# Editing a nanobody against a pyridoxamine 5'-phosphate oxidase family protein

The surface this nanobody covers combines a helical stretch rich in leucine, isoleucine and lysine with neighboring strands and loops. It belongs to a bacterial protein of the pyridoxamine 5'-phosphate oxidase family.

Target: MNLREILREGGTGVIATAGKDGVVNTAIYAVPEVVGENLVVFGMTEGRTLDNVKENPNAAYLYISPDNRYSGARLTLRLKKIDDSGPLLEMKKEKLAKIIGEDSAEKLRYLATFEVVEVRPLI

Starting nanobody: QVQLQESGGGLVQPGGSLRLSCAASGSSFKPVGMGWYRQTPGNQRELVATIYVRGSTDYADSLKGRFTISRENAENTVYLQMNSLKPEDTAIYYCKYTELGANFAFIAYWGQGTQVTVSS

Backbone model:
Amino acid sequence: MNLREILREGGTGVIATAGKDGVVNTAIYAVPEVVGENLVVFGMTEGRTLDNVKENPNAAYLYISPDNRYSGARLTLRLKKIDDSGPLLEMKKEKLAKIIGEDSAEKLRYLATFEVVEVRPLI
Amino acid sequence: QVQLQESGGGLVQPGGSLRLSCAASGSSFKPVGMGWYRQTPGNQRELVATIYVRGSTDYADSLKGRFTISRENAENTVYLQMNSLKPEDTAIYYCKYTELGANFAFIAYWGQGTQVTVSS
Repeated sequence: MNLREILREGGTGVIATAGKDGVVNTAIYAVPEVVGENLVVFGMTEGRTLDNVKENPNAAYLYISPDNRYSGARLTLRLKKIDDSGPLLEMKKEKLAKIIGEDSAEKLRYLATFEVVEVRPLI
Repeated sequence: QVQLQESGGGLVQPGGSLRLSCAASGSSFKPVGMGWYRQTPGNQRELVATIYVRGSTDYADSLKGRFTISRENAENTVYLQMNSLKPEDTAIYYCKYTELGANFAFIAYWGQGTQVTVSS
């Protein structure tokens, strides 16, 4: 099982989070970058997803492969850190700005690093 | 919603050239780029070339120097110039249009594909 082979560019992903009260939120999120055998990084902005993971580090990511809607994976995630500054964040903002423009790339305010504690098939 | 119209495929001899075109129409919230992918039977679609609205380009490494993508922003049309064509370039070529969705996700629209056949 290789996260880079599973989390291919072009797929569709939904992250599920909850705060301390257990109220579940879902949001469409870009496929995260794999930065280790079991570590993934999401770019984030202010919002309910970020607020939830600060209160409750548990999350799930449902990923649907670009090839067909029944291929993909379900990731069980645990937050390890959130970065709001630093060279990695600035590098990712710069790369993104070349694609979507500086105004949109400036909304990339945070990098949230999660451990992937379990990988399950999509179906 | 975005609609894509592709043209320019066909049969060509090895060493020949073709130019594909793809015109996008409709509305897009935040356009990101357009490009070309190709697919042979039994294989996944592979990147050929992408041009972004800011003008930067990406190419598959094996195709650099032979294929050139260009964009006419006023007409919302992209072109793929294919030179020095080889039999292994035979494939269905798909136009892809990309717009920005939420939380840095991209939304892709695909054309119906145009056949390129390179044979003697």

Structures and binding outcomes alike come from computational prediction, not measurement. Numbering is sequential along each chain, and residues are the nanobody's unless marked as the target's.

Initially, the nanobody's CDR3 loop supplies most contacts, while CDR1 and CDR2 sit beside the helical stretch. Each candidate is compared with the parent sequence, the best design so far, and mutations carry forward only where stated.

## 1. Asn103 to Trp, Phe104 to Leu

Problem: Does this CDR3 pair compromise binding?

Solution: Yes, predicted binding is severely compromised. In the parent, Asn103 hydrogen-bonds to the backbone of target Ile28 and Ala30, while Phe104 nestles among target Gly43, Met44, Leu96, Lys107 and Leu108. The candidate cannot be placed reliably, and neither mutation can be blamed alone.

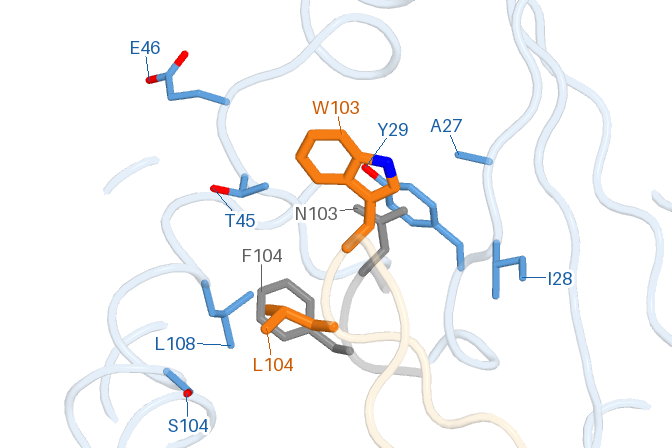
Asn103 to Trp and Phe104 to Leu, old side chains gray and new orange, with target residues including Ile28, Tyr29 and Leu108 in blue. In every panel, a dashed line is a polar contact in that particular model; only those that persist from model to model count as bonds in the text.

## 2. Thr98 to Asp

Problem: True or false: this CDR3 mutation would boost affinity.

Solution: True, predicted affinity goes up, and Asp98 joins the parent sequence. Neither side chain consistently touches the target. Arg54 gains packing against target Ile100, so the benefit may be indirect.

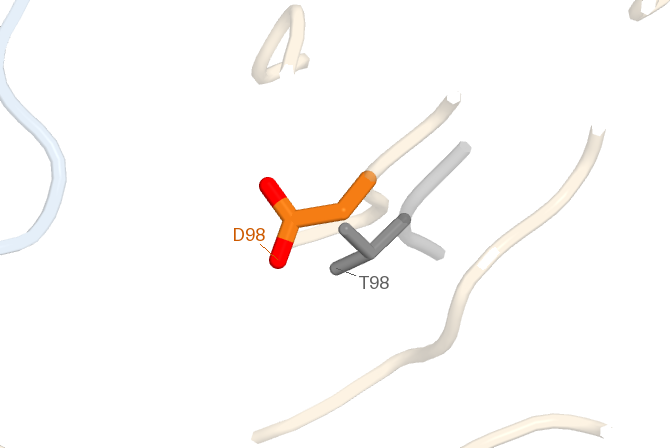
Thr98 to Asp, with no target residue close enough to draw.

## 3. Val32 to Trp

Problem: Is this CDR1 mutation likely to reinforce the interaction?

Solution: No, it is predicted to undermine it. Valine grazes target Ile99 and Ile100, whereas tryptophan rests against the latter. However, framework residues Gln44 and Arg45 lose hydrogen bonds to target Arg8 and Asp67, suggesting that local bulk disturbs distant contacts.

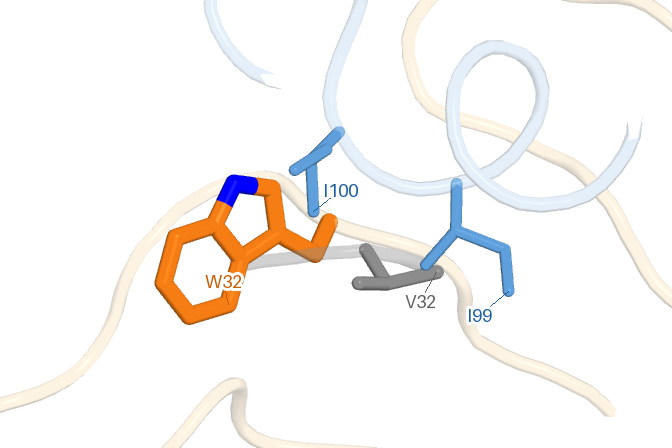
Val32 to Trp beside target Ile99 and Ile100, with the old binder laid onto the new pose.

## 4. Ala105 to Val

Problem: What is this CDR3 mutation's predicted effect on binding?

Solution: Decline. Alanine sits against target Ala30, and valine also reaches target Ile28 and Tyr29. Elsewhere, framework contacts rearrange and Arg54 leaves target Ile99. The branched side chain may prevent the loop from settling closely.

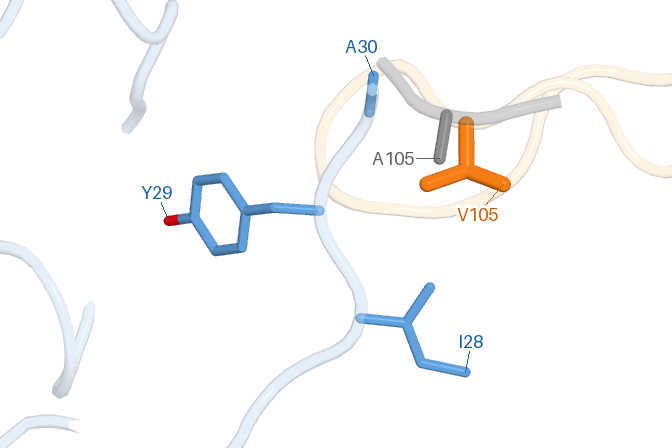
Ala105 to Val beside target Ile28, Tyr29 and Ala30.

## 5. Lys96 to Gln, Ala102 to Leu, Asn103 to Phe

Problem: Tell me if these CDR3 mutations compromise binding.

Solution: Yes, modelled binding suffers badly, and no dependable pose emerges. Lys96 and Ala102 only brush target Gly10 and Ile28, respectively. Losing the hydrogen-bonding side chain of Asn103 is a plausible cause, although this candidate does not isolate it.

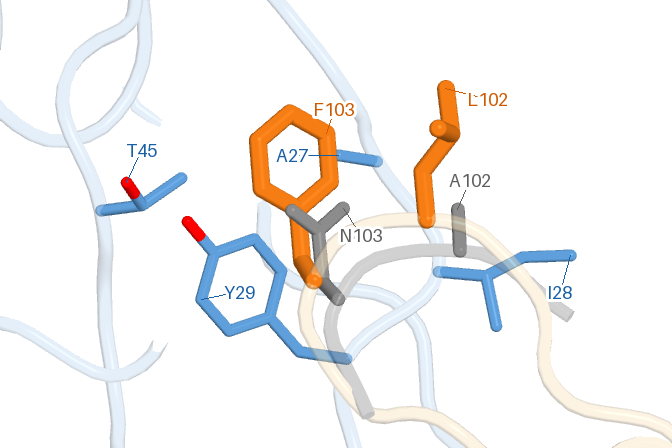
Ala102 to Leu and Asn103 to Phe, with target Ala27, Ile28, Tyr29 and Thr45.

## 6. Ala102 to Ile

Problem: True or false: enlarging this CDR3 residue would boost affinity.

Solution: False; predicted affinity stays about level. Isoleucine turns a glancing contact with target Ile28 into hydrophobic packing, apparently filling space that contributes little.

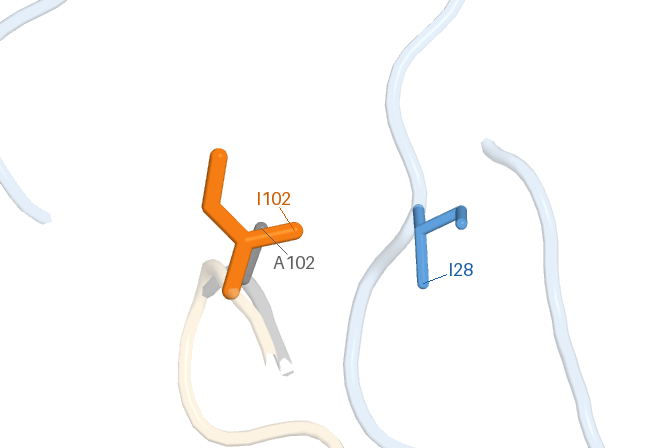
Ala102 to Ile beside target Ile28.

## 7. Leu100 to Val, Phe106 to Tyr

Problem: Is this CDR3 pair likely to reinforce the interaction?

Solution: No, the predicted interaction is greatly undermined, leaving the pose uncertain. In the parent, Leu100 skims target Ile100 and Ser104, and Phe106 lies against target Ile99 and Ile100. Tyrosine's hydroxyl may suit that greasy patch poorly, but shortening residue 100 could also matter.

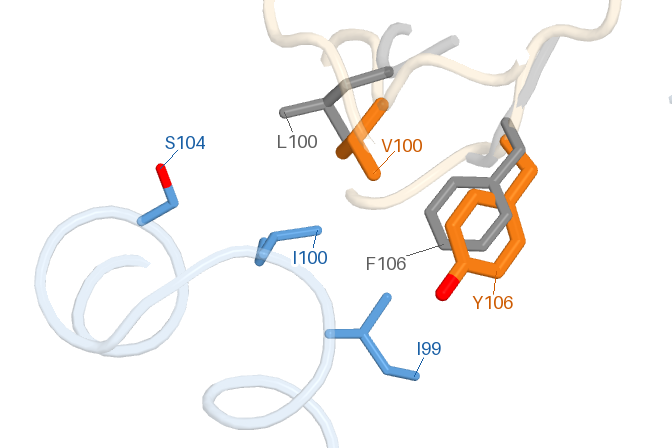
Leu100 to Val and Phe106 to Tyr, with target Ile99, Ile100 and Ser104.

## 8. Lys30 to Glu, Asp58 to Glu

Problem: Which word describes this pair's predicted effect on binding?

Solution: Improvement. Both mutations carry forward. In CDR1, Lys30 has no stable contact, whereas Glu30 hydrogen-bonds to target Ser104. Reversing the charge may also suit nearby target Lys107. CDR2 residue 58 makes no lasting contact either way, though its contribution cannot be separated.

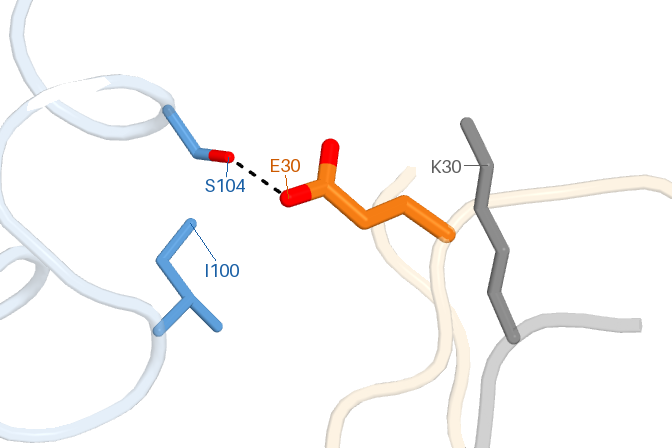
Lys30 to Glu beside target Ile100 and Ser104.

## 9. Ala105 to Gly

Problem: Does removing this CDR3 methyl group compromise binding?

Solution: It doesn't; it strengthens predicted binding, and Gly105 is kept. Its own contact with target Ala30 fades, but Ile107 now packs there. Together with the valine result, this suggests that less bulk lets the loop fit better.

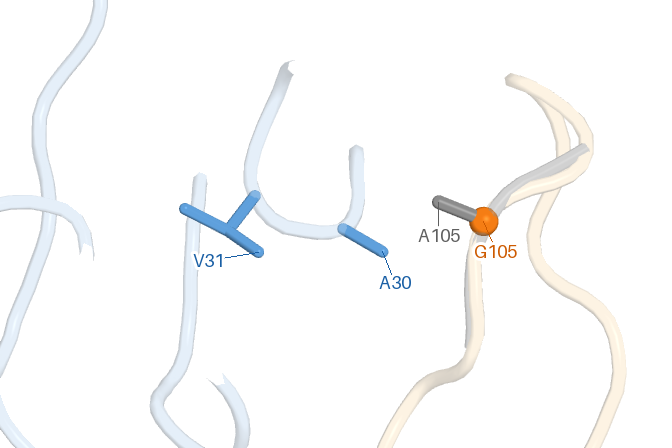
Ala105 to Gly beside target Ala30 and Val31.

## 10. Phe104 to Glu

Problem: True or false: this CDR3 mutation would boost affinity.

Solution: False; predicted affinity falls sharply, with no trustworthy pose. Phenylalanine occupies a pocket lined by target Gly43, Met44, Thr45, Leu96, Lys107 and Leu108. Despite the lysine, burying a charge in these largely nonpolar surroundings is probably costly.

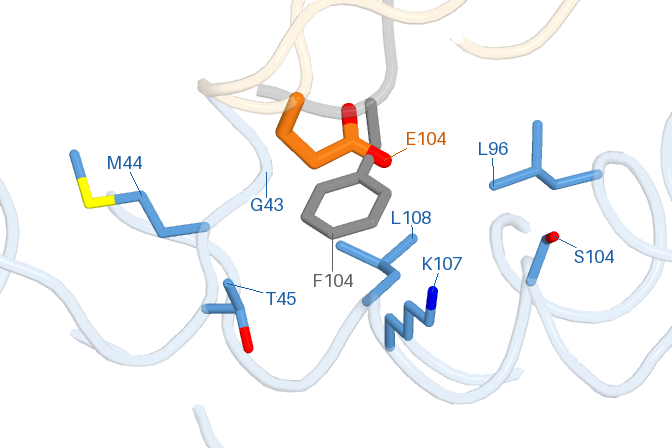
Phe104 to Glu laid onto the earlier pose, among target residues including Met44, Leu96, Lys107 and Leu108.

## 11. Pro31 to Phe, Ala102 to Ile

Problem: Are these mutations likely to reinforce the interaction?

Solution: No, it is predicted to stay much as it is. CDR1 residue 31 gives up a faint contact with target Ile100, while CDR3 residue 102 leans on target Tyr29 before and after. The new aromatic ring finds no steady partner.

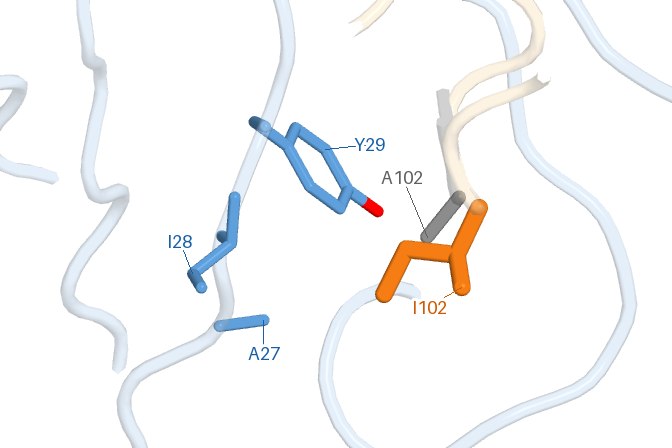
Ala102 to Ile beside target Ala27, Ile28 and Tyr29.

## 12. Phe104 to Pro

Problem: What happens to predicted binding with this CDR3 mutation?

Solution: Decline, and a steep one. The candidate has no reliable placement. Proline probably cannot fill the pocket around target Met44, Leu96 and Leu108, and its constrained backbone may distort the loop.

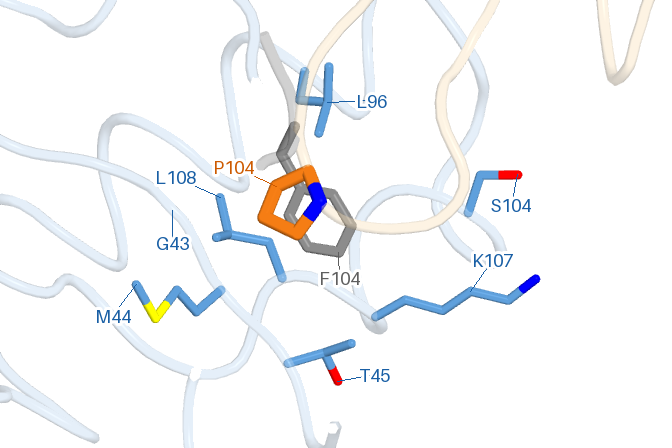
Phe104 to Pro laid onto the earlier pose, among target residues including Met44, Leu96 and Leu108.

## 13. Phe106 to Val

Problem: Tell me if this CDR3 mutation compromises binding.

Solution: Yes, computed binding is heavily compromised. Phenylalanine presses against target Leu96 and Ile99, while valine merely grazes target Gly10, Gly11 and Ala30. Being hydrophobic seems insufficient without the size to reach the helix.

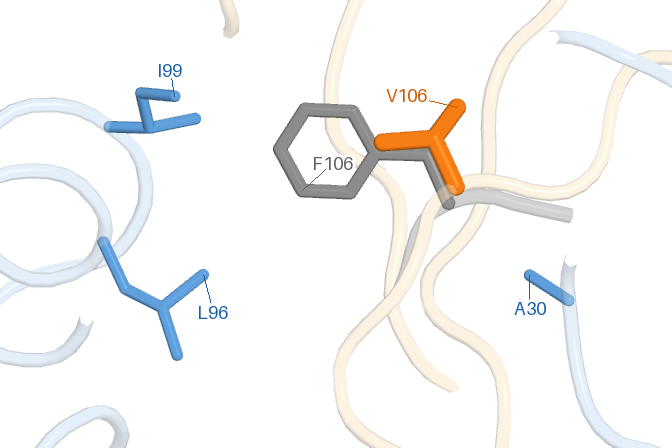
Phe106 to Val with target Ala30, Leu96 and Ile99.

## 14. Arg54 to Lys

Problem: True or false: this CDR2 mutation would boost affinity.

Solution: False; expected affinity stays roughly level. Lysine drops the contact with target Gly101 but still lies along target Ile99 and Ile100, adding a backbone hydrogen bond to target Ile99. Either long, positive side chain appears to serve.

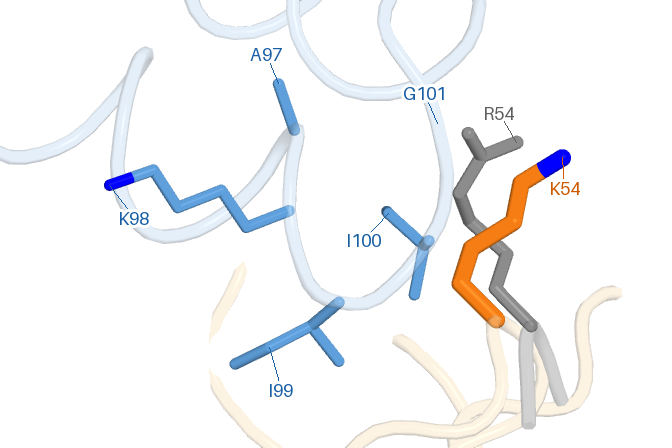
Arg54 to Lys beside target Ala97 through Gly101.

## 15. Val53 to Ser, Asn103 to His, Phe104 to Leu

Problem: Is this combination likely to reinforce the interaction?

Solution: No, the modelled interaction is undermined. In CDR2, Ser53 loses valine's contact with target Ile100. His103 keeps a hydrogen bond to target Ala30 but lacks the parent's backbone bond to target Gly43. Leu104 retains the pocket's helical side while losing target Gly43, Met44 and Thr45. Any of these losses could contribute.

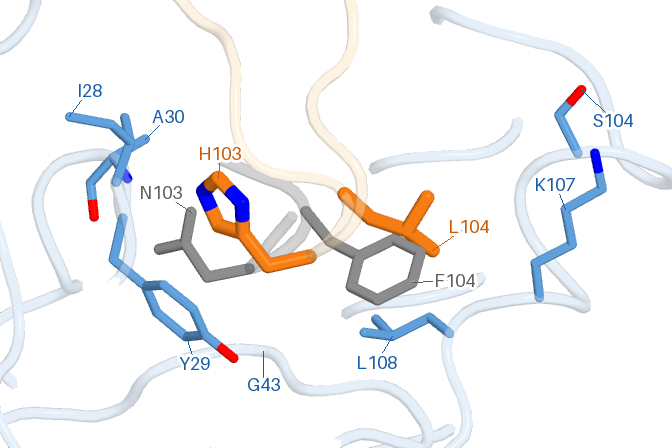
Asn103 to His and Phe104 to Leu, with target residues including Ala30, Gly43 and Leu108.

## 16. Tyr52 to Phe

Problem: What binding change is predicted for this CDR2 mutation?

Solution: None. Both rings rest on target Ile99, so the hydroxyl appears dispensable.

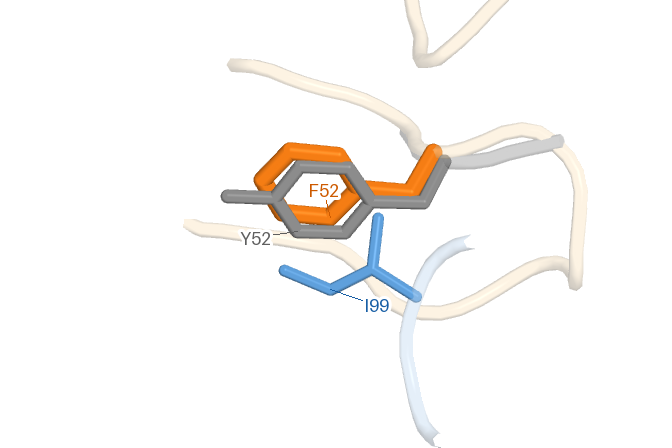
Tyr52 to Phe beside target Ile99.

## 17. Phe29 to Gly, Ala102 to Ile, Phe106 to Trp

Problem: Do these CDR1 and CDR3 mutations compromise binding?

Solution: They don't; predicted binding strengthens, and all three enter the parent sequence. Before and after, residue 29 has no steady contact, residue 102 meets target Tyr29, and residue 106 meets target Leu96 and Ile99. Ile102 makes little difference in earlier candidates. Tryptophan may cover the helix better, or glycine may relax CDR1, but the contacts do not settle it.

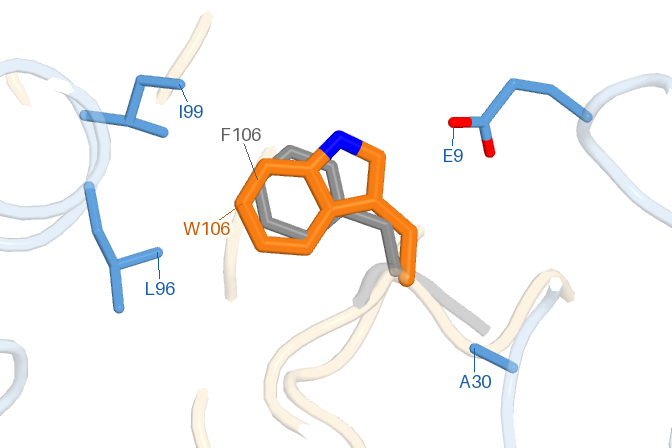
Phe106 to Trp with target Glu9, Ala30, Leu96 and Ile99.

## 18. Glu30 to Tyr

Problem: True or false: this CDR1 mutation would boost affinity.

Solution: False; predicted affinity drops steeply. Tyrosine trades the hydrogen bond to target Ser104 for packing against target Ile100, Ser104 and Lys107. The pose shifts and Gln44 loses its hold on target Arg8, suggesting that the ring displaces the nanobody.

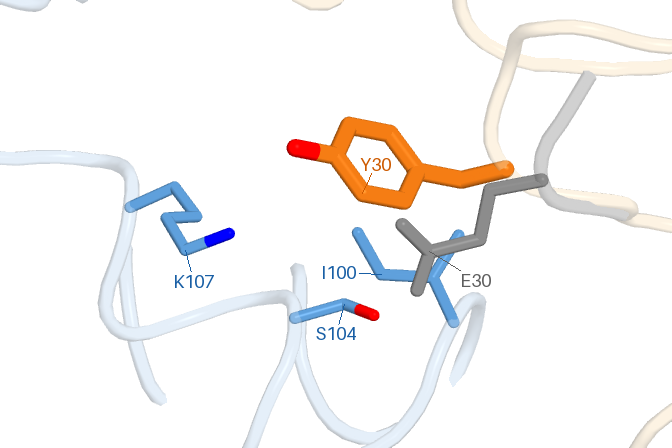
Glu30 to Tyr beside target Ile100, Ser104 and Lys107.

## What this target wants

Candidate 17 is the best design, with far better predicted binding than the start. It carries Phe29 to Gly, Lys30 to Glu, Asp58 to Glu, Thr98 to Asp, Ala102 to Ile, Ala105 to Gly and Phe106 to Trp.

Final nanobody: QVQLQESGGGLVQPGGSLRLSCAASGSSGEPVGMGWYRQTPGNQRELVATIYVRGSTEYADSLKGRFTISRENAENTVYLQMNSLKPEDTAIYYCKYDELGINFGWIAYWGQGTQVTVSS

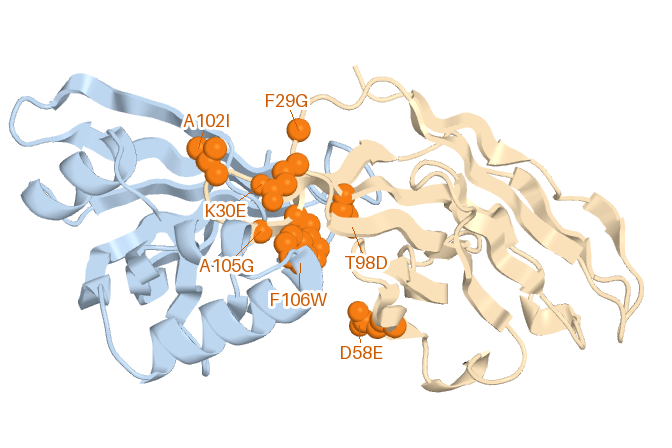
The final complex, with the target pale blue, the binder pale orange and side chains that differ from the start as orange spheres.

The predictions favor an interface built around CDR3: phenylalanine at 104 for the pocket between target Met44, Leu96 and Leu108, glycine at 105, and a large aromatic at 106 against target Leu96 and Ile99. Asn103, which hydrogen-bonds to the target's backbone, looks worth keeping, although it is only ever changed alongside other residues.

Around this core, they favor Asp98 and, near target Ser104, glutamate at 30. They tolerate Phe at 52, Lys at 54 and either Ala or Ile at 102. They disfavor glutamate or proline at 104, valine at 105 or 106, and bulky rings at 30 or 32, where extra packing comes with the loss of framework hydrogen bonds to the target.